# Editing a minibinder against a DinB-like protein

The target was a DinB-like domain-containing protein from a Gemmatimonadota bacterium, and the sequence used may represent just one domain. Its binding site combined helical surfaces with neighbouring loops. All structures here were computed, and every verdict on binding is a prediction from a modelled interface, not a measurement.

Target sequence: MDPRLAPLAHTLHLNTRLLENCLAGVDDAQALRRVTPETNSMAFLVAHLADARHFLAGVLGTPLENPLAEILEYGKSQDEIGELPPLGELLAIWRRIGAHLDDTLPSIGAGRLDAESGLRFPIGDRTTLGSVAFLVQHDSYHLGQVSLLRRAFGLPAMSYR

Starting minibinder: GPVNPFIFLSGDEQFEEQEDENSKKAFEELKKIAKEKGITLNKLIHILAAHDVFLKSAKTAADYDEFISMVEEVLNQ

The 77-residue binder laid its long N-terminal loop against target His48, Phe55, Phe121 and His138. Its second helix met target Asp51, Phe55 and the stretch from Pro63 to Tyr74, and the loop after it reached target Arg112 and Leu119. All edits were made in the binder. Each design was compared with the baseline, the best design up to that point.

## Design 1

Editing valine 3 to leucine, phenylalanine 6 to tyrosine, phenylalanine 8 to tryptophan and phenylalanine 15 to tyrosine increased predicted affinity. Like its predecessor, Trp8 lay against target Ala52 and Phe55 and bonded to His138 through its backbone. It added packing and hydrogen bonds with target His48 and Asp51, plausibly because an indole offers both a broader ring and a hydrogen-bond donor.

Tyr6 added contact with target Phe121, Tyr15 stayed against target Pro122, and Leu3 had no lasting contact. No edit could be credited alone, and all four entered the baseline.

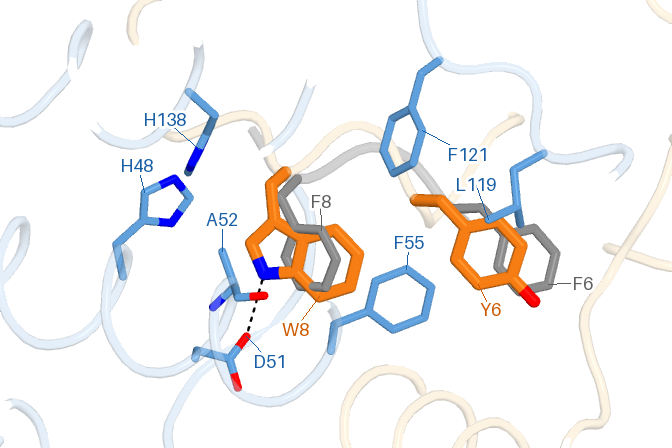
Phenylalanine 8 to tryptophan and phenylalanine 6 to tyrosine near target His48, Asp51, Phe55 and Phe121, with old side chains gray, new ones orange and target residues blue. The close-ups each come from a single predicted structure, whose polar contacts are dashed; the text goes by what most predictions agree on, which may be fewer bonds.

## Design 2

Proline 5 to glycine with glutamate 19 to aspartate was predicted to be neutral, so the baseline stood. Both residues at loop position 5 merely grazed the target. The shorter Asp19 lost a salt bridge to target Arg120, which suggested that this pairing mattered little.

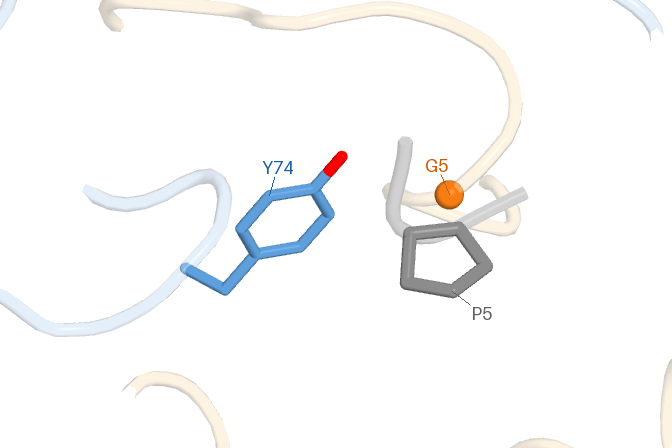
Proline 5 to glycine beside target Tyr74.

## Design 3

With asparagine 4 to tryptophan and proline 5 to phenylalanine, the design ranked level with the baseline and was not kept. Trp4 gave up the hydrogen bonds that Asn4 had made to target Tyr74 and Arg120, while Phe5 settled against Arg120. Loss and gain in this loop may have cancelled.

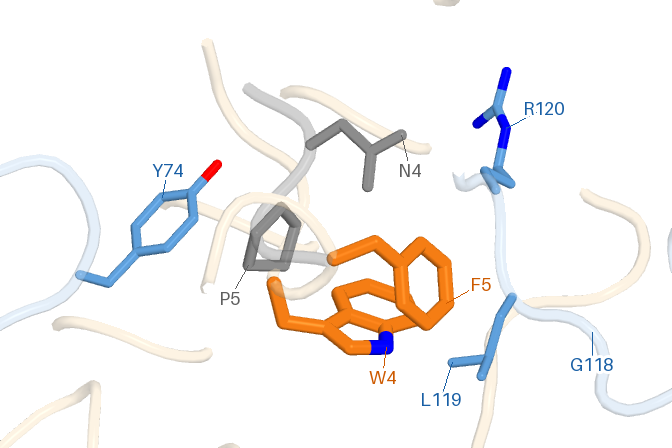
Asparagine 4 to tryptophan and proline 5 to phenylalanine near target Tyr74 and Arg120, with the old binder overlaid on the new pose.

## Design 4

The predicted effect of proline 5 to leucine and alanine 49 to valine was positive. In the second helix, Ala49 had reached only target Phe55, whereas the branched Val49 also met Gly58 and Val59. Leu5 found target Leu119. Better coverage of these nonpolar surfaces was a likely explanation, though the shares could not be separated. Both edits joined the baseline.

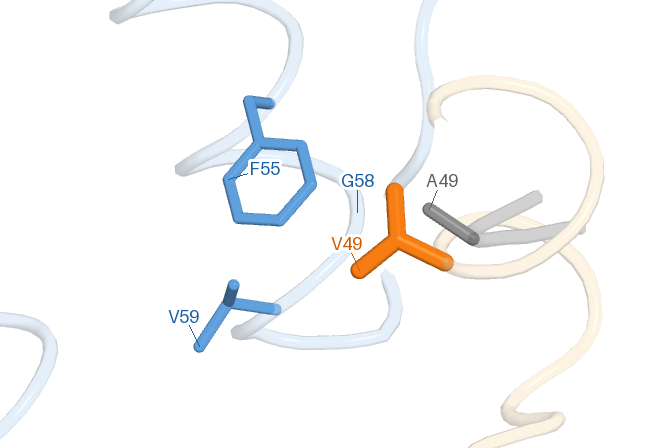
Alanine 49 to valine with target Phe55, Gly58 and Val59.

## Design 5

Serine 10 to asparagine together with asparagine 42 to aspartate ranked far worse and was discarded. No reliable binding arrangement emerged. In the baseline, Ser10 had rested against target His48 and bonded through its backbone to Asn40. Asn42, in the second helix, had hydrogen-bonded to target Asp51 and the Ala69 backbone. Aspartate lacks the amide donor and would bring negative charge beside Asp51, a plausible penalty, although Asn10 may also have contributed.

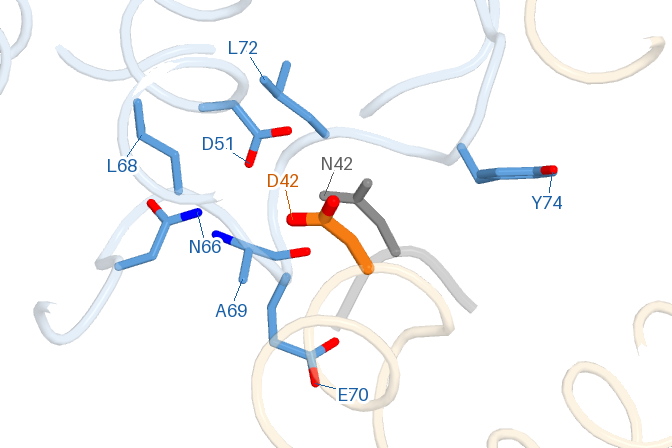
Asparagine 42 to aspartate near target Asp51 and Ala69, with the variant overlaid on the earlier pose.

## Design 6

Glutamate 19 to serine and isoleucine 45 to phenylalanine scored above the baseline. In the second helix, Ile45 had touched target Phe55 and Tyr74, while Phe45 touched only Tyr74, perhaps with a better ring-to-ring fit. Position 19 was out of contact before and after. Elsewhere, binder Pro2 reached target Arg126 and binder Asp12 bonded to target Asn40, but other loop contacts lapsed, leaving the source of the gain uncertain. This became the new baseline.

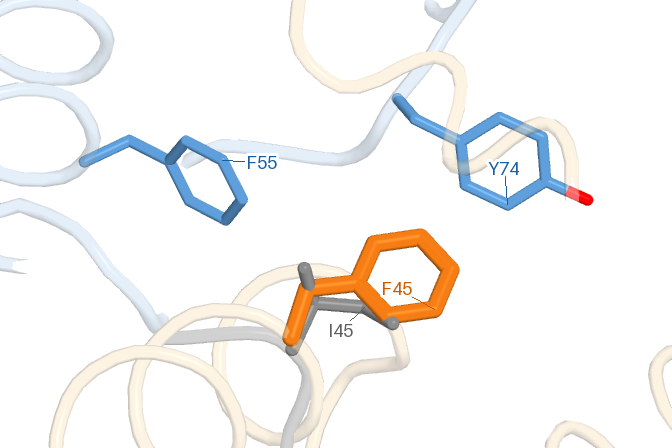
Isoleucine 45 to phenylalanine with target Phe55 and Tyr74.

## Design 7

Glutamate 16 to aspartate and aspartate 63 to asparagine left predicted affinity essentially unchanged and were not adopted. Neither position, one in the long loop and one in the third helix, engaged the target. Binder Pro2, Leu5 and Tyr6 lost contacts as others formed nearby, suggesting that the N-terminus had several comparable arrangements.

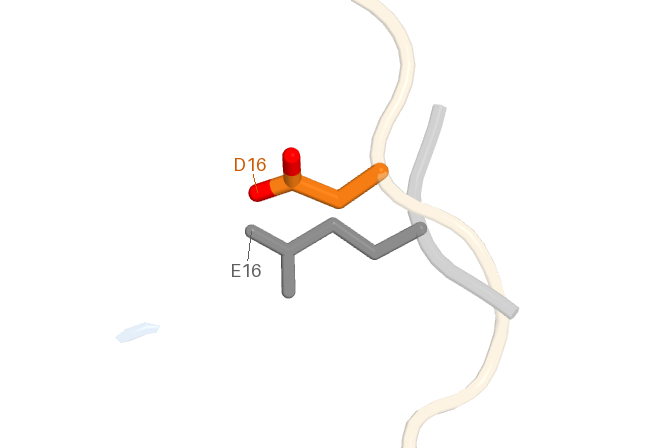
Glutamate 16 to aspartate, with no target residue near enough to draw.

## Design 8

Predicted affinity fell sharply with serine 23 to arginine and aspartate 65 to glutamate, and the baseline was retained. Ser23 in the first helix had been clear of the target, but Arg23 brought positive charge close to target Arg120. The binder moved, and its Trp8 lost the backbone bond to target His48. Repulsion was the likelier cause, since position 65 remained out of contact.

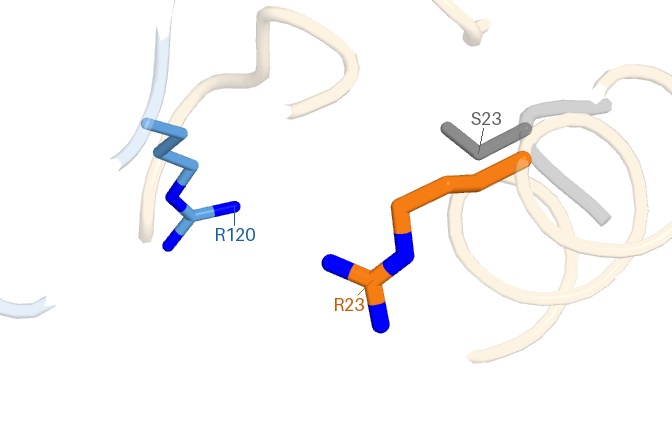
Serine 23 to arginine near target Arg120.

## Design 9

Histidine 46 to tyrosine with leucine 55 to glutamine was predicted to be deleterious, so neither was kept. From the second helix, His46 had hydrogen-bonded to target Asp51 and Asn66 and rested against Phe55. The longer Tyr46 lost these interactions and bonded to the target Leu64 backbone instead. Gln55, in the following loop, gained hydrogen bonds to target Arg112 and Ser117, apparently too little to replace histidine's compact polar fit.

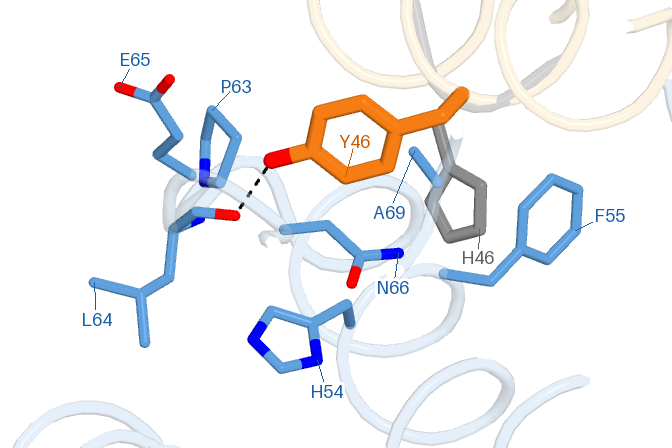
Histidine 46 to tyrosine among target His54, Phe55, Leu64 and Asn66.

## Design 10

Asparagine 4 to glycine and leucine 9 to glycine scored below the baseline and were dropped. Position 4 lost its contact with target Arg120, and position 9 lost its backbone hydrogen bond to target Gly75. Glycine can still form such a bond, so its extra flexibility may have loosened the loop.

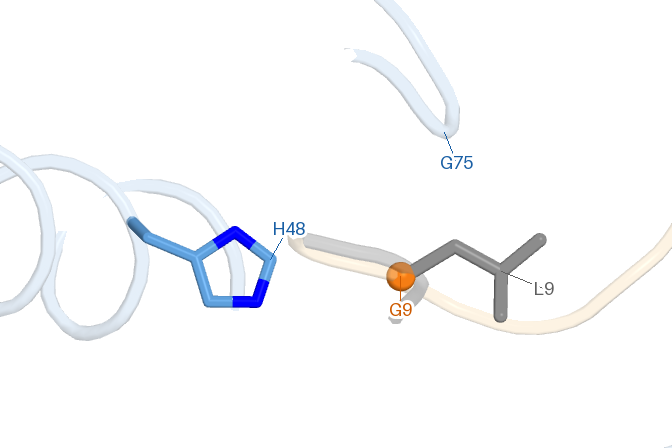
Leucine 9 to glycine near target His48 and Gly75.

## Design 11

Leucine 9 to glutamate, serine 10 to leucine, lysine 43 to leucine and phenylalanine 45 to tyrosine had a strongly negative predicted effect and were rejected. The complex could not be modelled with confidence. The original loop residues had bonded to target Gly75 and Asn40, and the helix residues had lain against target Ala69, Glu70 and Tyr74. With both regions altered, no single cause could be assigned.

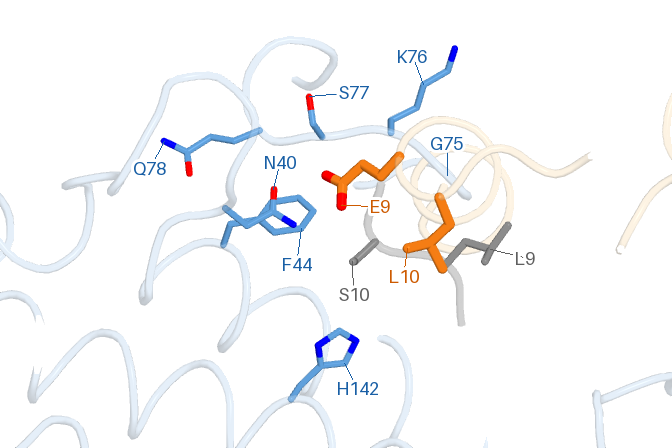
Serine 10 to leucine and leucine 9 to glutamate near target Asn40, Gly75 and His142, with the variant overlaid on the earlier pose.

## Design 12

Combining proline 2 to glutamate, leucine 9 to lysine, leucine 41 to valine and phenylalanine 54 to leucine ranked far worse, leaving the baseline in place. Glu2 formed a salt bridge with target Arg126, and Val41 preserved its predecessor's contacts. However, Lys9 lost the backbone bond to target Gly75, binder Trp8 lost its own to target His48, and the smaller Leu54 kept target Leu119 but not Gly118. These losses seemingly outweighed the new charge pair.

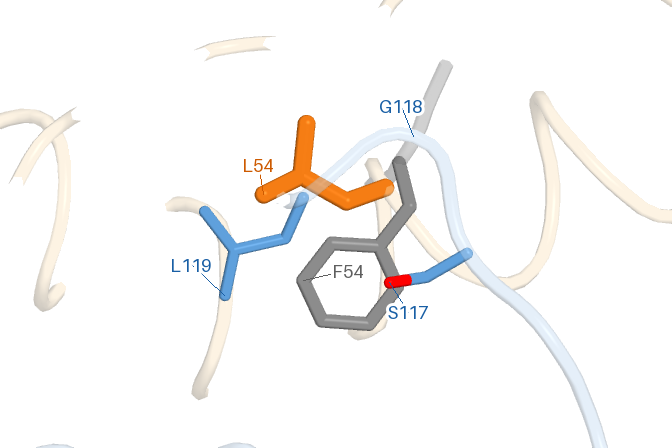
Phenylalanine 54 to leucine beside target Gly118 and Leu119.

## Design 13

Proline 2 to valine and leucine 5 to glutamate decreased predicted affinity and were set aside. Val2 left target Arg120 and Arg126, and Glu5 left target Leu119, a nonpolar partner poorly suited to a carboxylate. Binder Asn4 picked up contacts nearby. Design 7 had shed the Arg126 and Leu119 contacts without penalty, so their loss was an incomplete explanation.

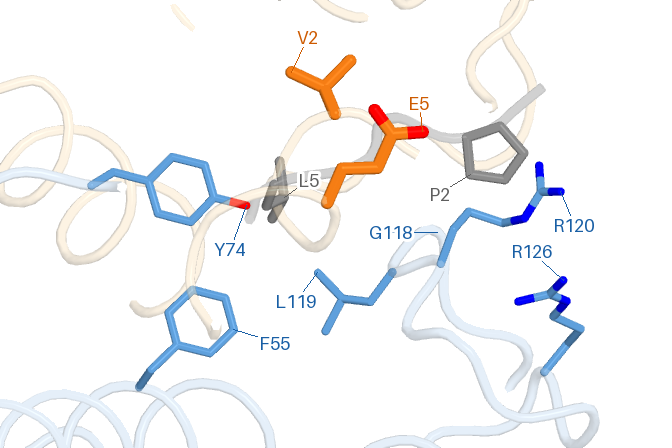
Leucine 5 to glutamate and proline 2 to valine near target Leu119, Arg120 and Arg126.

## Design 14

A design carrying leucine 3 to valine, leucine 5 to proline, serine 10 to leucine and methionine 70 to lysine ranked worse and was not kept. Leu10 exchanged serine's contacts with target Asn40 and His48 for one with Phe134, and the binder changed position. Pro5 no longer reached target Leu119, while positions 3 and 70 had little or no contact either way. Leucine may have been too bulky for serine's place.

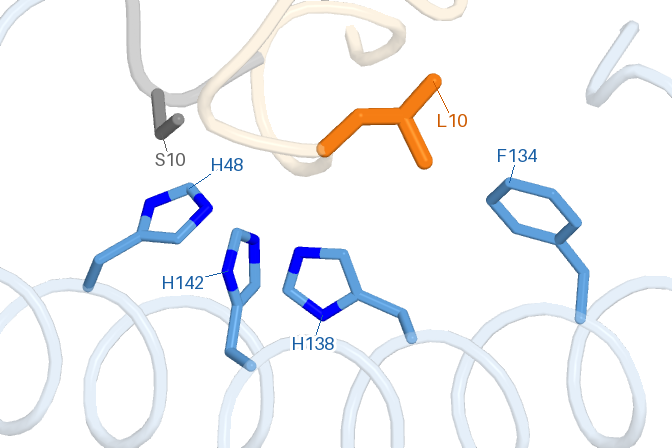
Serine 10 to leucine near target His48 and Phe134, with the old binder overlaid on the new pose.

## Design 15

Proline 2 to phenylalanine, leucine 3 to methionine, leucine 9 to valine and serine 10 to aspartate scored far below the baseline, which remained. Phe2 and Met3 stayed clear of the target. Val9 met target Phe134 instead of bonding to Gly75, and Asp10 lost the bond to target Asn40. Binder Trp8 also parted from target Pro122 and Phe134, suggesting that the edits had unseated the middle of the loop.

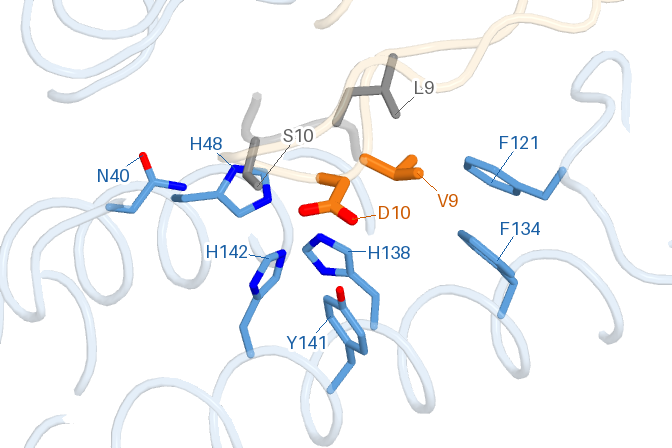
Serine 10 to aspartate and leucine 9 to valine near target Asn40, His48 and Phe134.

## Design 16

For leucine 9 to glycine with serine 10 to leucine, the predicted effect was negative, and both were discarded. The backbone bonds to target Gly75 and Asn40 disappeared, as did the one from binder Trp8 to target His48, and the binder sat differently. Side chains here seemed to matter by positioning the backbone.

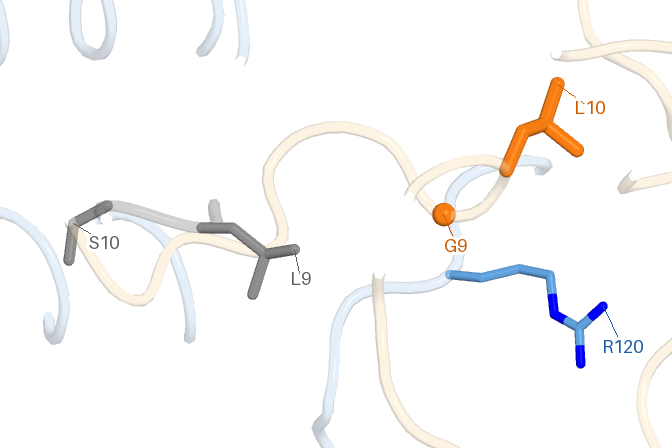
Serine 10 to leucine and leucine 9 to glycine with target Arg120, the old binder overlaid on the new pose.

## Design 17

Leucine 5 to tyrosine and glycine 11 to glutamate lowered predicted affinity, so the baseline held. Tyr5 moved from target Leu119 to Phe121 and Pro122. Gly11 had brushed target Gly75 and Lys76, whereas Glu11 made no lasting contact. The binder was displaced and Trp8 lost its bond to target His48, possibly because the loop needed glycine's conformational freedom.

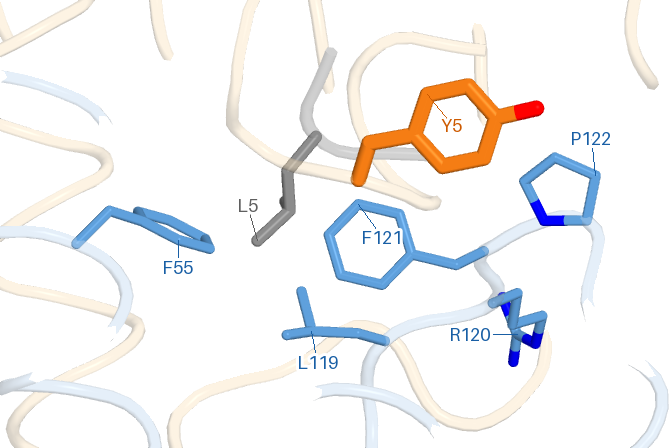
Leucine 5 to tyrosine among target Leu119, Phe121 and Pro122.

## Design 18

Serine 10 to threonine with glutamate 13 to proline was predicted to be neutral and was not carried forward. The binder settled differently, with the Thr10 backbone bonding to target His48 instead of Asn40. Pro13 traded a hydrogen bond to target Tyr141 for contact with Gly75. Threonine's small, hydroxyl-bearing side chain may explain its tolerance, though new contacts from binder Leu55 and Ala58 could have compensated.

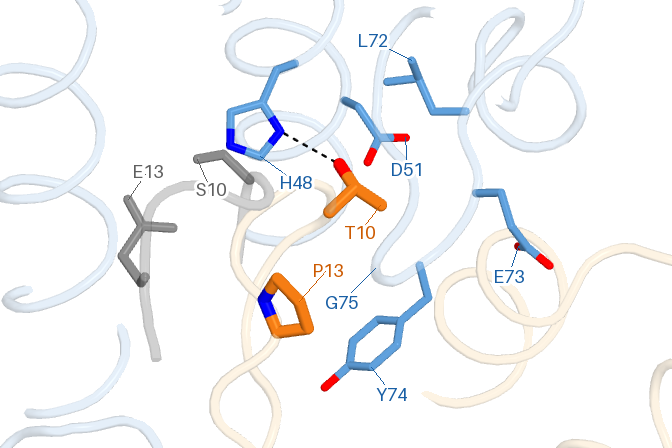
Serine 10 to threonine and glutamate 13 to proline near target His48 and Gly75, with the old binder overlaid on the new pose.

## Design 19

Proline 2 to leucine, glycine 11 to arginine, phenylalanine 27 to leucine and aspartate 52 to asparagine ranked far worse and were rejected. Arg11 gained a salt bridge to target Glu38 and nearby hydrogen bonds, but approached the like-charged Arg34. Leu2 only skimmed target Arg120, Leu27 in the first helix lost target Tyr74, and the uncharged Asn52 lost the salt bridge to target Arg112. Binder Trp8 also lost its backbone bonds to target His48 and His138. The damage may have had several sources.

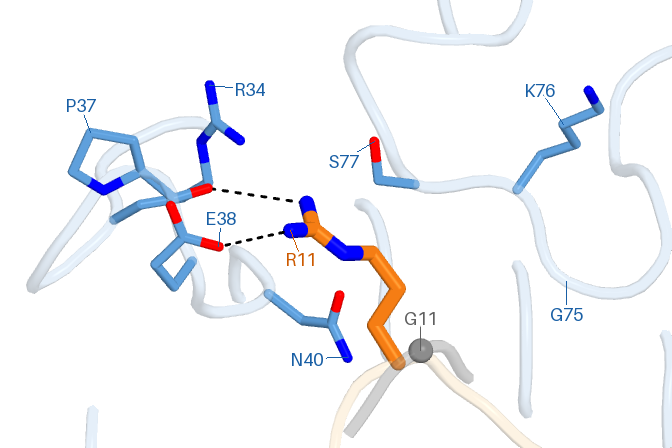
Glycine 11 to arginine near target Arg34, Glu38 and Ser77.

## What the predictions favor

Design 6 was the best overall, combining the edits of designs 1, 4 and 6. It ranked far better than the start, with a confidently predicted interface.

Final sequence: GPLNLYIWLSGDEQYEEQSDENSKKAFEELKKIAKEKGITLNKLFHILVAHDVFLKSAKTAADYDEFISMVEEVLNQ

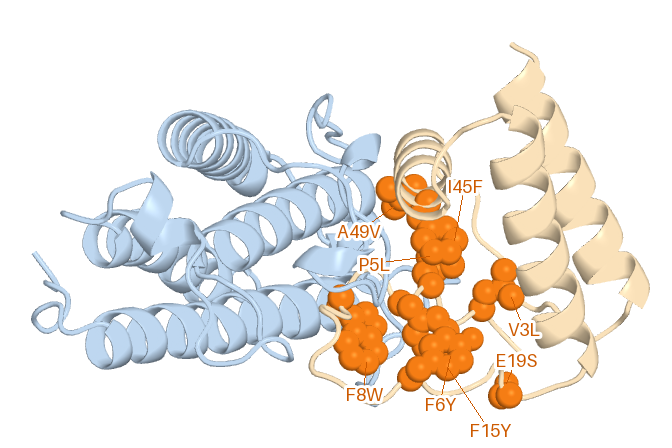
The final complex, with the target pale blue, the binder pale orange and side chains that differ from the start as orange spheres.

In the binder's long loop, the predictions favored a large aromatic at position 8, where tryptophan lay against target Phe121, Pro122, Phe134 and His138 while its backbone bonded to His48 and His138. They favored retaining leucine at 9, a small hydroxyl-bearing residue at 10 and glycine at 11. The N-terminal contacts were more changeable, although every design that replaced Pro2 ranked worse.

In the second helix, they favored Asn42 and His46 as hydrogen-bond partners for target Asp51, an aromatic at 45 against target Tyr74, and a branched nonpolar residue at 49 against target Phe55, Gly58 and Val59. Binder Phe27 also covered target Tyr74, Phe54 met target Gly118 and Leu119, and the acidic Asp52 paired with target Arg112.

The predictions disfavored negative charge beside target Asp51, positive charge near target Arg120, and new side-chain contacts gained at the expense of the loop's backbone hydrogen bonds. Because edits always came in groups, each preference remained an inference about modelled binding.